Student: The target is a DUF1795 domain-containing protein from Pseudomonadota, and the binder is a nanobody.

Target sequence: MRKLLASLLSVFSIGAYAATEIKAPVFSLKLNGDWVAEKSDPDQFSYYSKAIDVGLTTSFVRMNAKPSDTERIANKLKEFRLAGENRAASEFNLRMTIADPIVVPFSKGHQVAYFGHDDHGRQFRYVGLVFPDKTINVYAESKTRSQGELEKIFNDLLKGLSFQ

Starting binder sequence: DVQLVESGGGVVQPGGSLRLSCVASGYTISIYTMGWYRQAPGKEREKVAHISALGFTDYADSAKGRFTISRDESKNTVYLQMNSLRPEDTAAYYCRARGEVRPLDYWGQGTLVTVSS

Backbone model:
Amino acid sequence: MRKLLASLLSVFSIGAYAATEIKAPVFSLKLNGDWVAEKSDPDQFSYYSKAIDVGLTTSFVRMNAKPSDTERIANKLKEFRLAGENRAASEFNLRMTIADPIVVPFSKGHQVAYFGHDDHGRQFRYVGLVFPDKTINVYAESKTRSQGELEKIFNDLLKGLSFQ
Amino acid sequence: DVQLVESGGGVVQPGGSLRLSCVASGYTISIYTMGWYRQAPGKEREKVAHISALGFTDYADSAKGRFTISRDESKNTVYLQMNSLRPEDTAAYYCRARGEVRPLDYWGQGTLVTVSS
Repeated sequence: MRKLLASLLSVFSIGAYAATEIKAPVFSLKLNGDWVAEKSDPDQFSYYSKAIDVGLTTSFVRMNAKPSDTERIANKLKEFRLAGENRAASEFNLRMTIADPIVVPFSKGHQVAYFGHDDHGRQFRYVGLVFPDKTINVYAESKTRSQGELEKIFNDLLKGLSFQ
Repeated sequence: DVQLVESGGGVVQPGGSLRLSCVASGYTISIYTMGWYRQAPGKEREKVAHISALGFTDYADSAKGRFTISRDESKNTVYLQMNSLRPEDTAAYYCRARGEVRPLDYWGQGTLVTVSS
């Protein structure tokens, strides 16, 4: 009886992970799988999934800009992100390759997107969504997933994103 | 490494004003989210204000309308202008530089603000 209950609980815990939801003032993100919080600030959330070996960091910035400004802001965000990647590479003594970042429109603003890897096997993928009233950053990384695997995982993660 | 040194704290009467400064060295503040946090005795540290690398500001409810965060990239300095100070603003105030790309997170040593009659 006790072994069966433990087995059922283990199977239930392993085979059907409870959904995790990041709830922020300006967005929510539903996560399916074994996601565990690692670090949390009021505006920055870090999670890790051991099952797929992916680290996820999300964050937001509130702002009060015009819809006509979202492209300009996205281009500045792109510059900021690239400078930050280069700073991190220098800080950790890494060689990094970053594909050319893009800025593209979407229905509510503009987004910044890029991917890359370092010489220690780390792959990463980023999107920044720029609305008139906020930015939302989503960043995923892994030392064991290939670029193609991380891209698929990242796109699936974004399906759980909802805005306020 | 980024090093952050706060100054401008002190003792002030209710209704008074103070301007805190945070001078950064080691790297430009232009790529960080800069912030002010405070910790009153026996309480957890809380956000007061942020200014993003893009220049957008965000405030805790307790600071809105009274406090203003700003930065001067030419001096590599972030400011917190605190007006209409109240006794509940008494705390140690800390400057923070937070990277959004990697876990780069730097804190100053703090400056003490005391608001008392």

Every structure and every outcome we discuss is a model's prediction, and no experiment has tested any of them. Residues are counted straight along each chain. Take V101->W first, in the binder's CDR3. If this mutation were made, would you call the result a stronger or weaker binder?

Tutor: Weaker, by prediction, so the starting design stays the running best. There, the binder's V101 is a small greasy side chain resting against R81, G84 and E85 of the target. With W101 the model finds no placement it can trust, so the new contacts can't be read. A likely reason is size: a bulky double ring may not fit where a compact valine does.

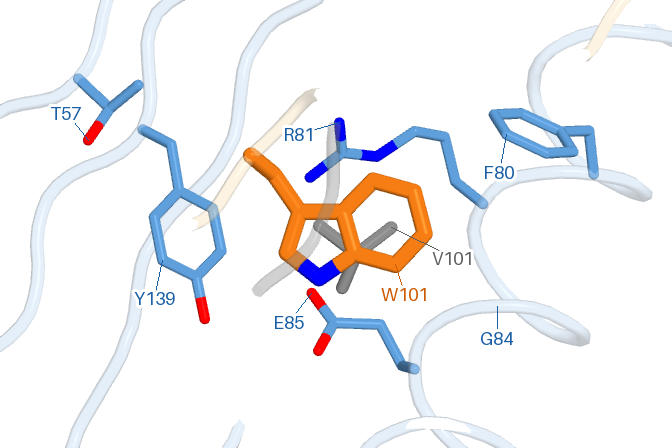
Close-up of V101->W, with the old side chain in gray, the new one in orange and target residues T57, F80, R81, G84, E85 and Y139 in blue. The close-ups each come from a single predicted structure, whose polar contacts are dashed; a bond that most other predictions lack is treated as absent in the text.

Student: Next is D58->E in CDR2, which keeps the acid but lengthens it. Rank it against the running best: which binds the target more strongly?

Tutor: Neither; they are predicted to be equivalent, and the mutation isn't carried forward. D58 lies against the target's R62. E58 stays there and adds a salt bridge to it, while the binder's Y106 picks up a hydrogen bond to the target's E91. Opposite charges should suit each other here, yet the contacts don't explain why these additions bring no predicted gain.

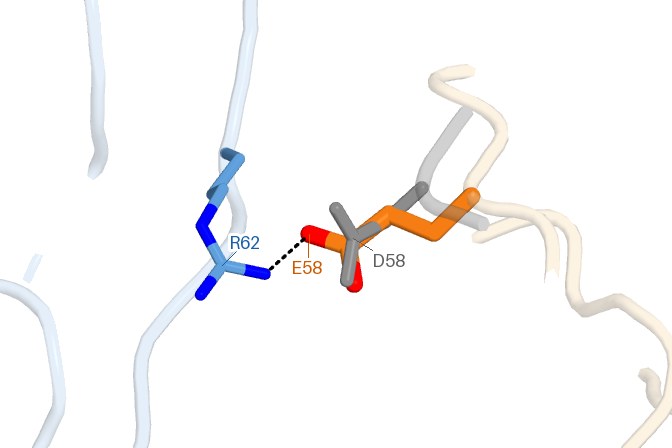
Close-up of D58->E beside target residue R62.

Student: Could L104->R, in CDR3, cost the binder some of its grip on the target?

Tutor: Yes, the grip is predicted to loosen, and L104 stays. In the running best this leucine sits against E91 and F92 of the target. The model can't place the arginine variant with confidence, so we don't see where R104 would go. An acid like E91 might seem to invite a positive charge, but putting one where a greasy side chain meets F92 probably costs more than it returns.

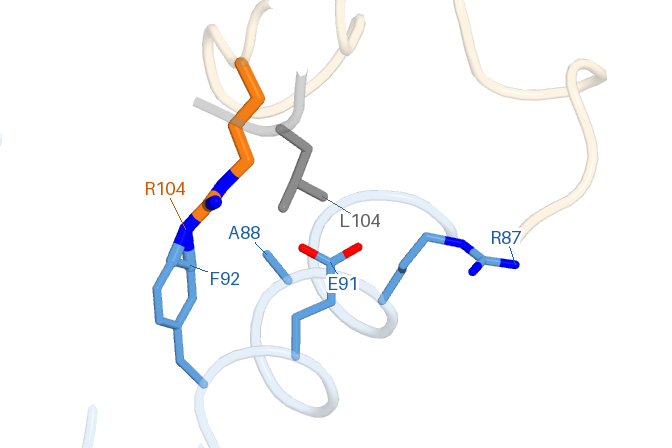
Close-up of L104->R with target residues R87, A88, E91 and F92.

Student: Still in CDR3, would E100->D be a gain or a loss for binding to the target?

Tutor: A gain, by prediction, and D100 joins the running best. E100 has a hydrogen bond to the target's S59, contact with F80, and a hydrogen bond from its own backbone to R81. D100 keeps only the backbone bond. The shorter acid therefore shows fewer contacts, not more, and the contacts don't explain the improvement.

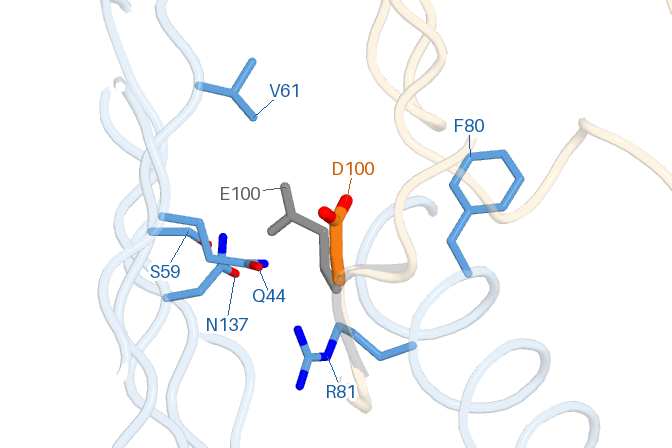
Close-up of E100->D with target residues Q44, S59, V61, F80, R81 and N137.

Student: Now R98->H, also in CDR3. Would you be able to tell me whether it damages the interface between this binder and the target?

Tutor: Yes, binding likely suffers, and the predicted drop is large. The running best keeps R98, which forms a salt bridge with the target's D43 and lies against Q44. The histidine variant gets no trustworthy placement. Histidine is mostly uncharged at neutral pH, so it is probably a poor stand-in for arginine's full positive charge facing an acid.

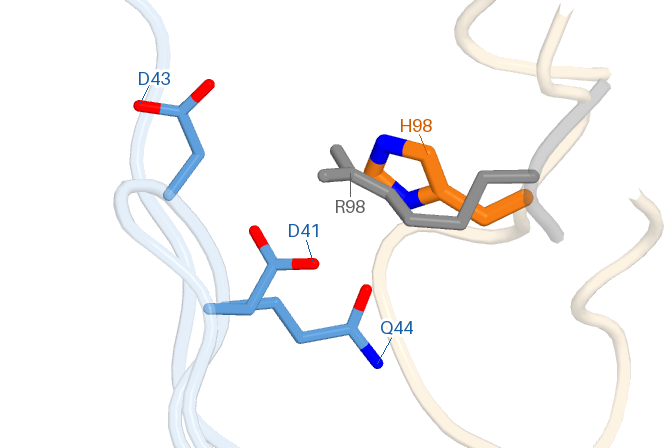
Close-up of R98->H with target residues D41, D43 and Q44.

Student: Let me bring back D58->E, now that the running best carries D100. Statement: this mutation would impair recognition of the target. True?

Tutor: Not true; recognition is predicted to improve, and E58 is carried forward. D58 already has a salt bridge to the target's R62. E58 keeps it and also lies against the same arginine. The extra length probably lets the acid make fuller use of R62. The same swap made no difference before D100 was in place, and the contacts don't show why the background matters.

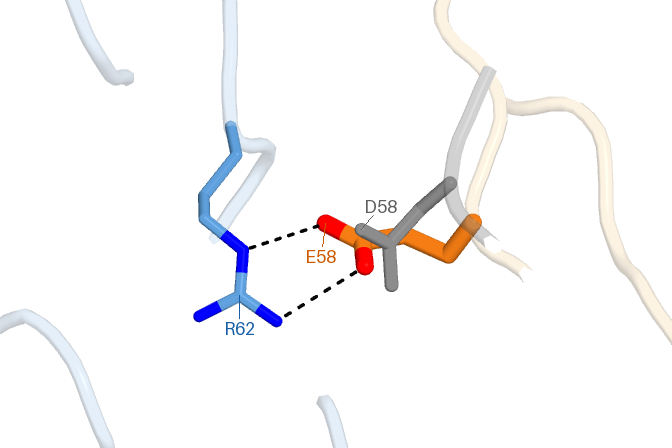
Close-up of D58->E beside target residue R62, in the design carrying D100.

Student: And L104->R again, on this newer background with D100 and E58. If it were made, would the result be a stronger or weaker binder?

Tutor: Weaker, and by a wide margin in the prediction, so L104 remains. The leucine now touches A88 as well as E91 and F92 of the target. Once more, the arginine variant has no reliable placement. The earlier inference still fits: a charged side chain is a poor replacement for a greasy one beside A88 and F92.

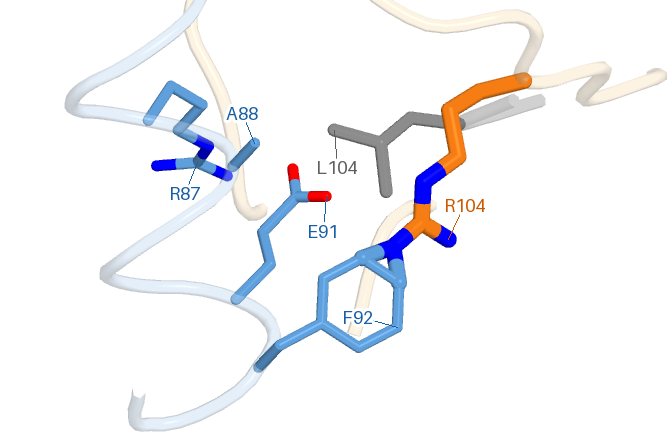
Close-up of L104->R with target residues R87, A88, E91 and F92, in the design carrying D100 and E58.

Student: Rank S52->P, in CDR2, against the running best: which binds the target more strongly?

Tutor: The running best is predicted to bind more strongly, so S52 stays. S52 rests on the target's V61, whereas P52 has no lasting contact with the target. Neighbors shift too: F56 trades V61 for N64, R102 lets go of R122, and D100 and V101 move onto F80. Proline is rigid, which may disturb the loop, and the new contacts don't appear to make up for the lost ones.

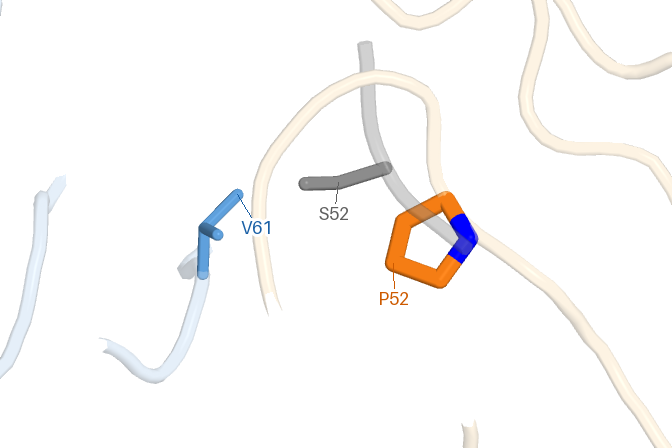
Close-up of S52->P with target residue V61.

Student: Could D100->Y, at the CDR3 position that changed earlier, cost the binder some of its grip?

Tutor: Yes, the predicted grip loosens badly, and D100 is kept. Its one listed contact is a hydrogen bond from its backbone to the target's R81. Y100 can't be placed with any confidence, so whether that bond survives is unknown. Tyrosine is much larger and carries no negative charge; either difference could be to blame, and this step can't separate them.

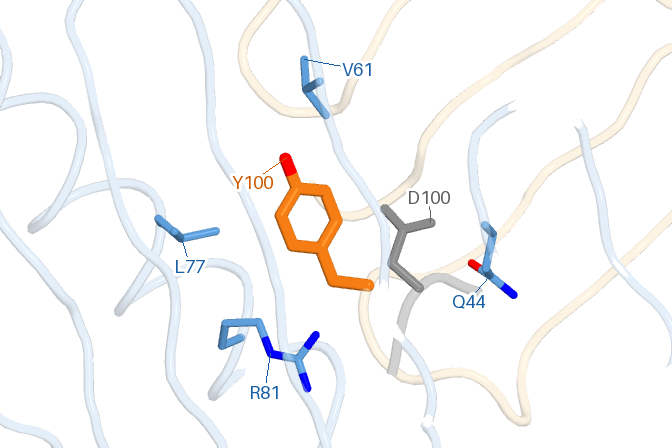
Close-up of D100->Y with target residues Q44, V61, L77 and R81.

Student: Would R98->N, a swap to a smaller polar side chain, be a gain or a loss for binding to the target?

Tutor: A loss, and a large one by prediction; R98 stays. In the current running best, R98 has salt bridges to both D41 and D43 of the target and lies against Q44. The model settles on no clear position for the asparagine variant. Asparagine is polar but neutral, so it can't form a salt bridge with either acid, which probably explains much of the drop.

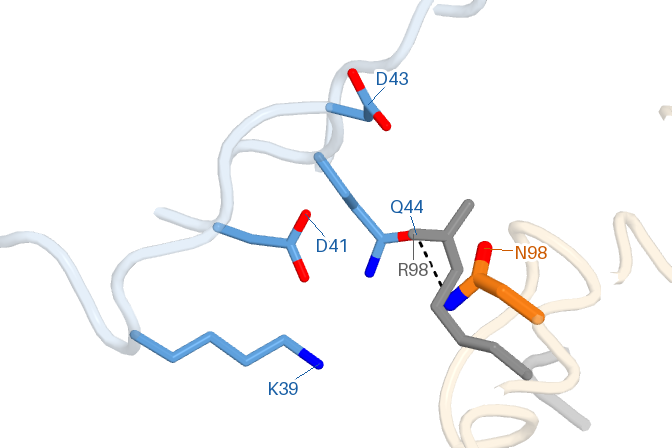
Close-up of R98->N with target residues K39, D41, D43 and Q44.

Student: Moving to CDR1, does Y32->H damage the interface between this binder and the target?

Tutor: Yes, binding likely suffers, again heavily, so Y32 is retained. This tyrosine makes a hydrogen bond to the target's R87. With H32 the predicted placement is too uncertain to read. Histidine is also polar and aromatic, but it is smaller and lacks tyrosine's hydroxyl group, so it may not replace that bond.

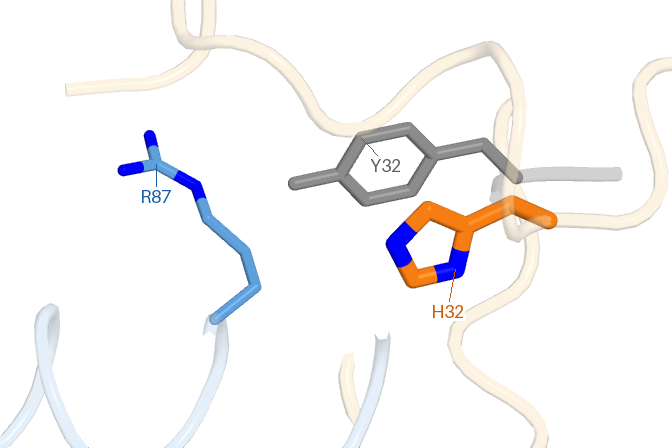
Close-up of Y32->H with target residue R87.

Student: Statement: Y106->Q, in CDR3, would impair recognition of the target. True?

Tutor: True, recognition is predicted to be strongly impaired, and the running best keeps Y106. That tyrosine has a hydrogen bond to the target's E91. The glutamine variant yields no dependable placement. Glutamine can form hydrogen bonds too, so polarity alone doesn't seem to be enough; the missing aromatic ring may matter.

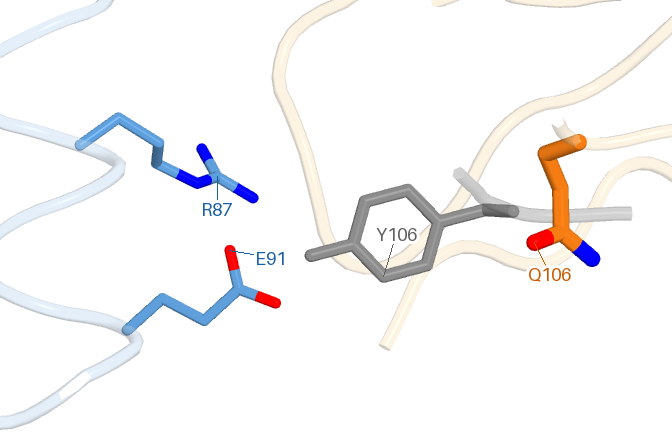
Close-up of Y106->Q with target residues R87 and E91.

Student: What about G99->L, which puts a greasy side chain in CDR3 where there is none? Stronger or weaker binder?

Tutor: Stronger, by a wide margin in the prediction, and L99 joins D100 and E58 in the running best. G99 has only a marginal contact with the target's Q44. L99 lies against G84, R87 and A88. Nearby, D100's backbone hydrogen bond moves from R81 to Q44, and L104 gives up A88. The likely benefit is new greasy surface covering a patch that glycine leaves almost untouched.

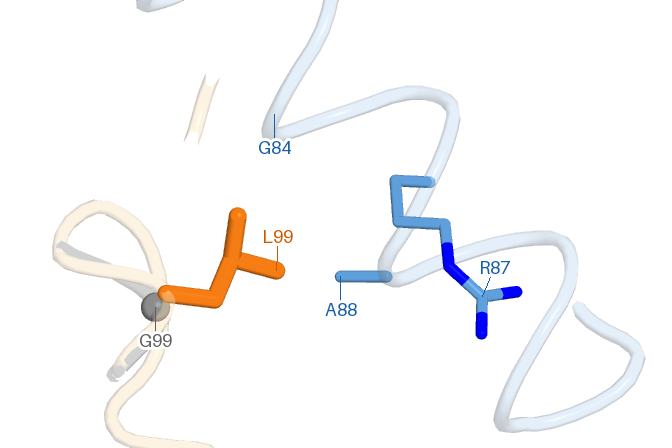
Close-up of G99->L with target residues G84, R87 and A88.

Student: With L99 in place, rank R98->S against the running best: which binds more strongly?

Tutor: The running best, by a large predicted margin, so R98 stays. It still pairs with the target's D41 and D43 and touches Q44. The serine variant has no placement worth trusting. Serine is small and uncharged, so the same inference covers histidine, asparagine and serine: each gives up the full positive charge that these acids appear to favor.

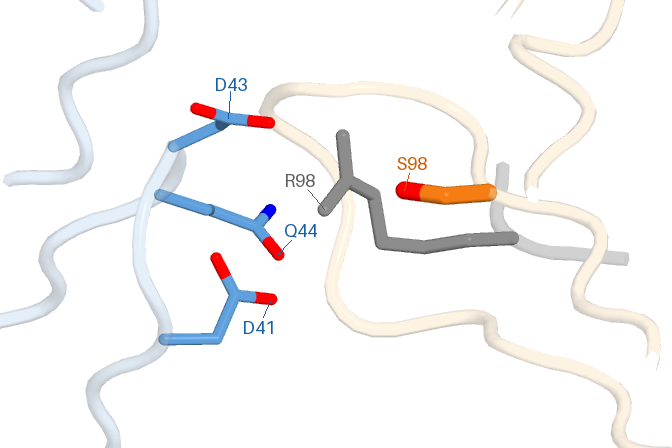
Close-up of R98->S with target residues D41, D43 and Q44.

Student: Could R96->V, at the other CDR3 arginine, cost the binder some of its grip?

Tutor: Yes, the predicted grip loosens severely, and R96 is kept. R96 has a salt bridge to the target's D41; V96 has no lasting target contact. The losses spread: R98 drops its salt bridge to D43, H50 leaves D43, and R102 leaves R122. An uncharged valine can't pair with an acid, which probably starts the damage.

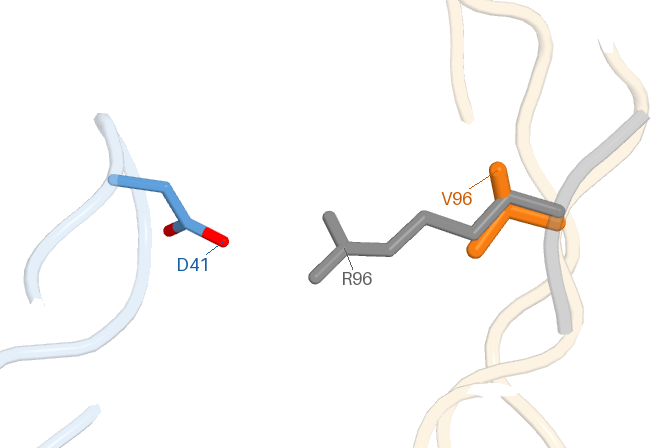
Close-up of R96->V with target residue D41.

Student: Would E58->D, taking CDR2 back to the shorter acid, be a gain or a loss for binding to the target?

Tutor: A loss, by prediction, so E58 stays. E58 has a salt bridge to the target's R62, while D58 hardly reaches that arginine. L104 regains A88, but H50 loses D43. The charge is unchanged, so the shorter side chain is the likely reason.

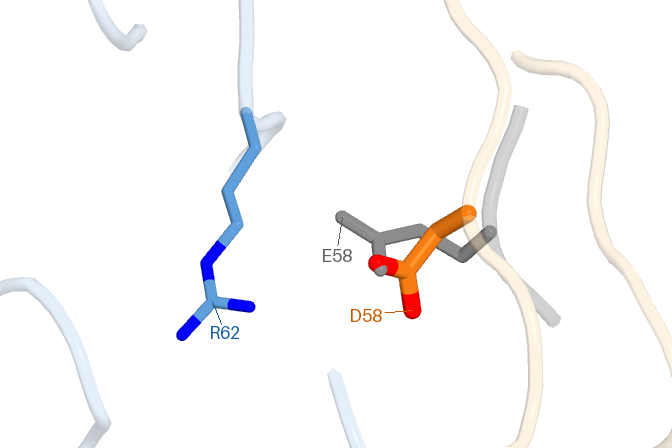
Close-up of E58->D with target residue R62.

Student: Which design is the overall best, then?

Tutor: The one carrying E100->D/D58->E/G99->L, predicted to bind far more strongly than the start.

Final binder sequence: DVQLVESGGGVVQPGGSLRLSCVASGYTISIYTMGWYRQAPGKEREKVAHISALGFTEYADSAKGRFTISRDESKNTVYLQMNSLRPEDTAAYYCRARLDVRPLDYWGQGTLVTVSS

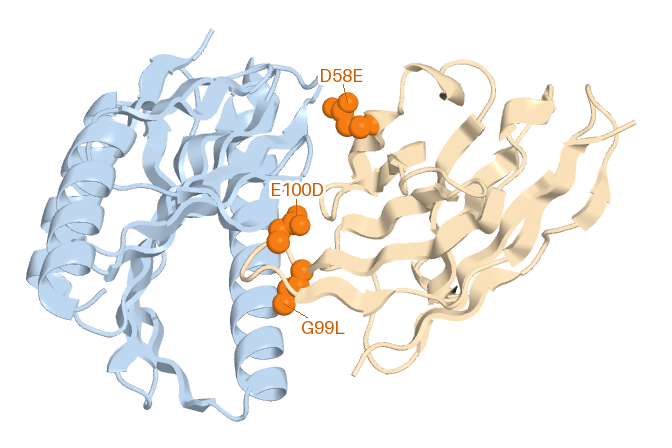
The whole final complex, with the target in pale blue, the binder in pale orange and the side chains that differ from the start as orange spheres.

Student: So what does this target want from a binder?

Tutor: The predictions favor positive charge facing the target's acids D41 and D43. Keep arginine at 96 and 98; valine at 96 fails, as do histidine, asparagine and serine at 98. Facing the target's R62, they favor an acid at 58, with glutamate ahead of aspartate in the later backgrounds, though level with it in the starting one.

Around G84, R87, A88 and F92, they favor greasy side chains of suitable size: leucine at 99 and 104, valine at 101. Avoid arginine at 104 and tryptophan at 101. Keep the tyrosines at 32 and 106, which bond to R87 and E91; histidine and glutamine respectively don't replace them.

At 100, aspartate beats glutamate and tyrosine does badly, though the contacts don't settle why. At 52, serine is favored over proline. Other contact positions, such as L54, F56 and R102, weren't varied, so their importance remains open.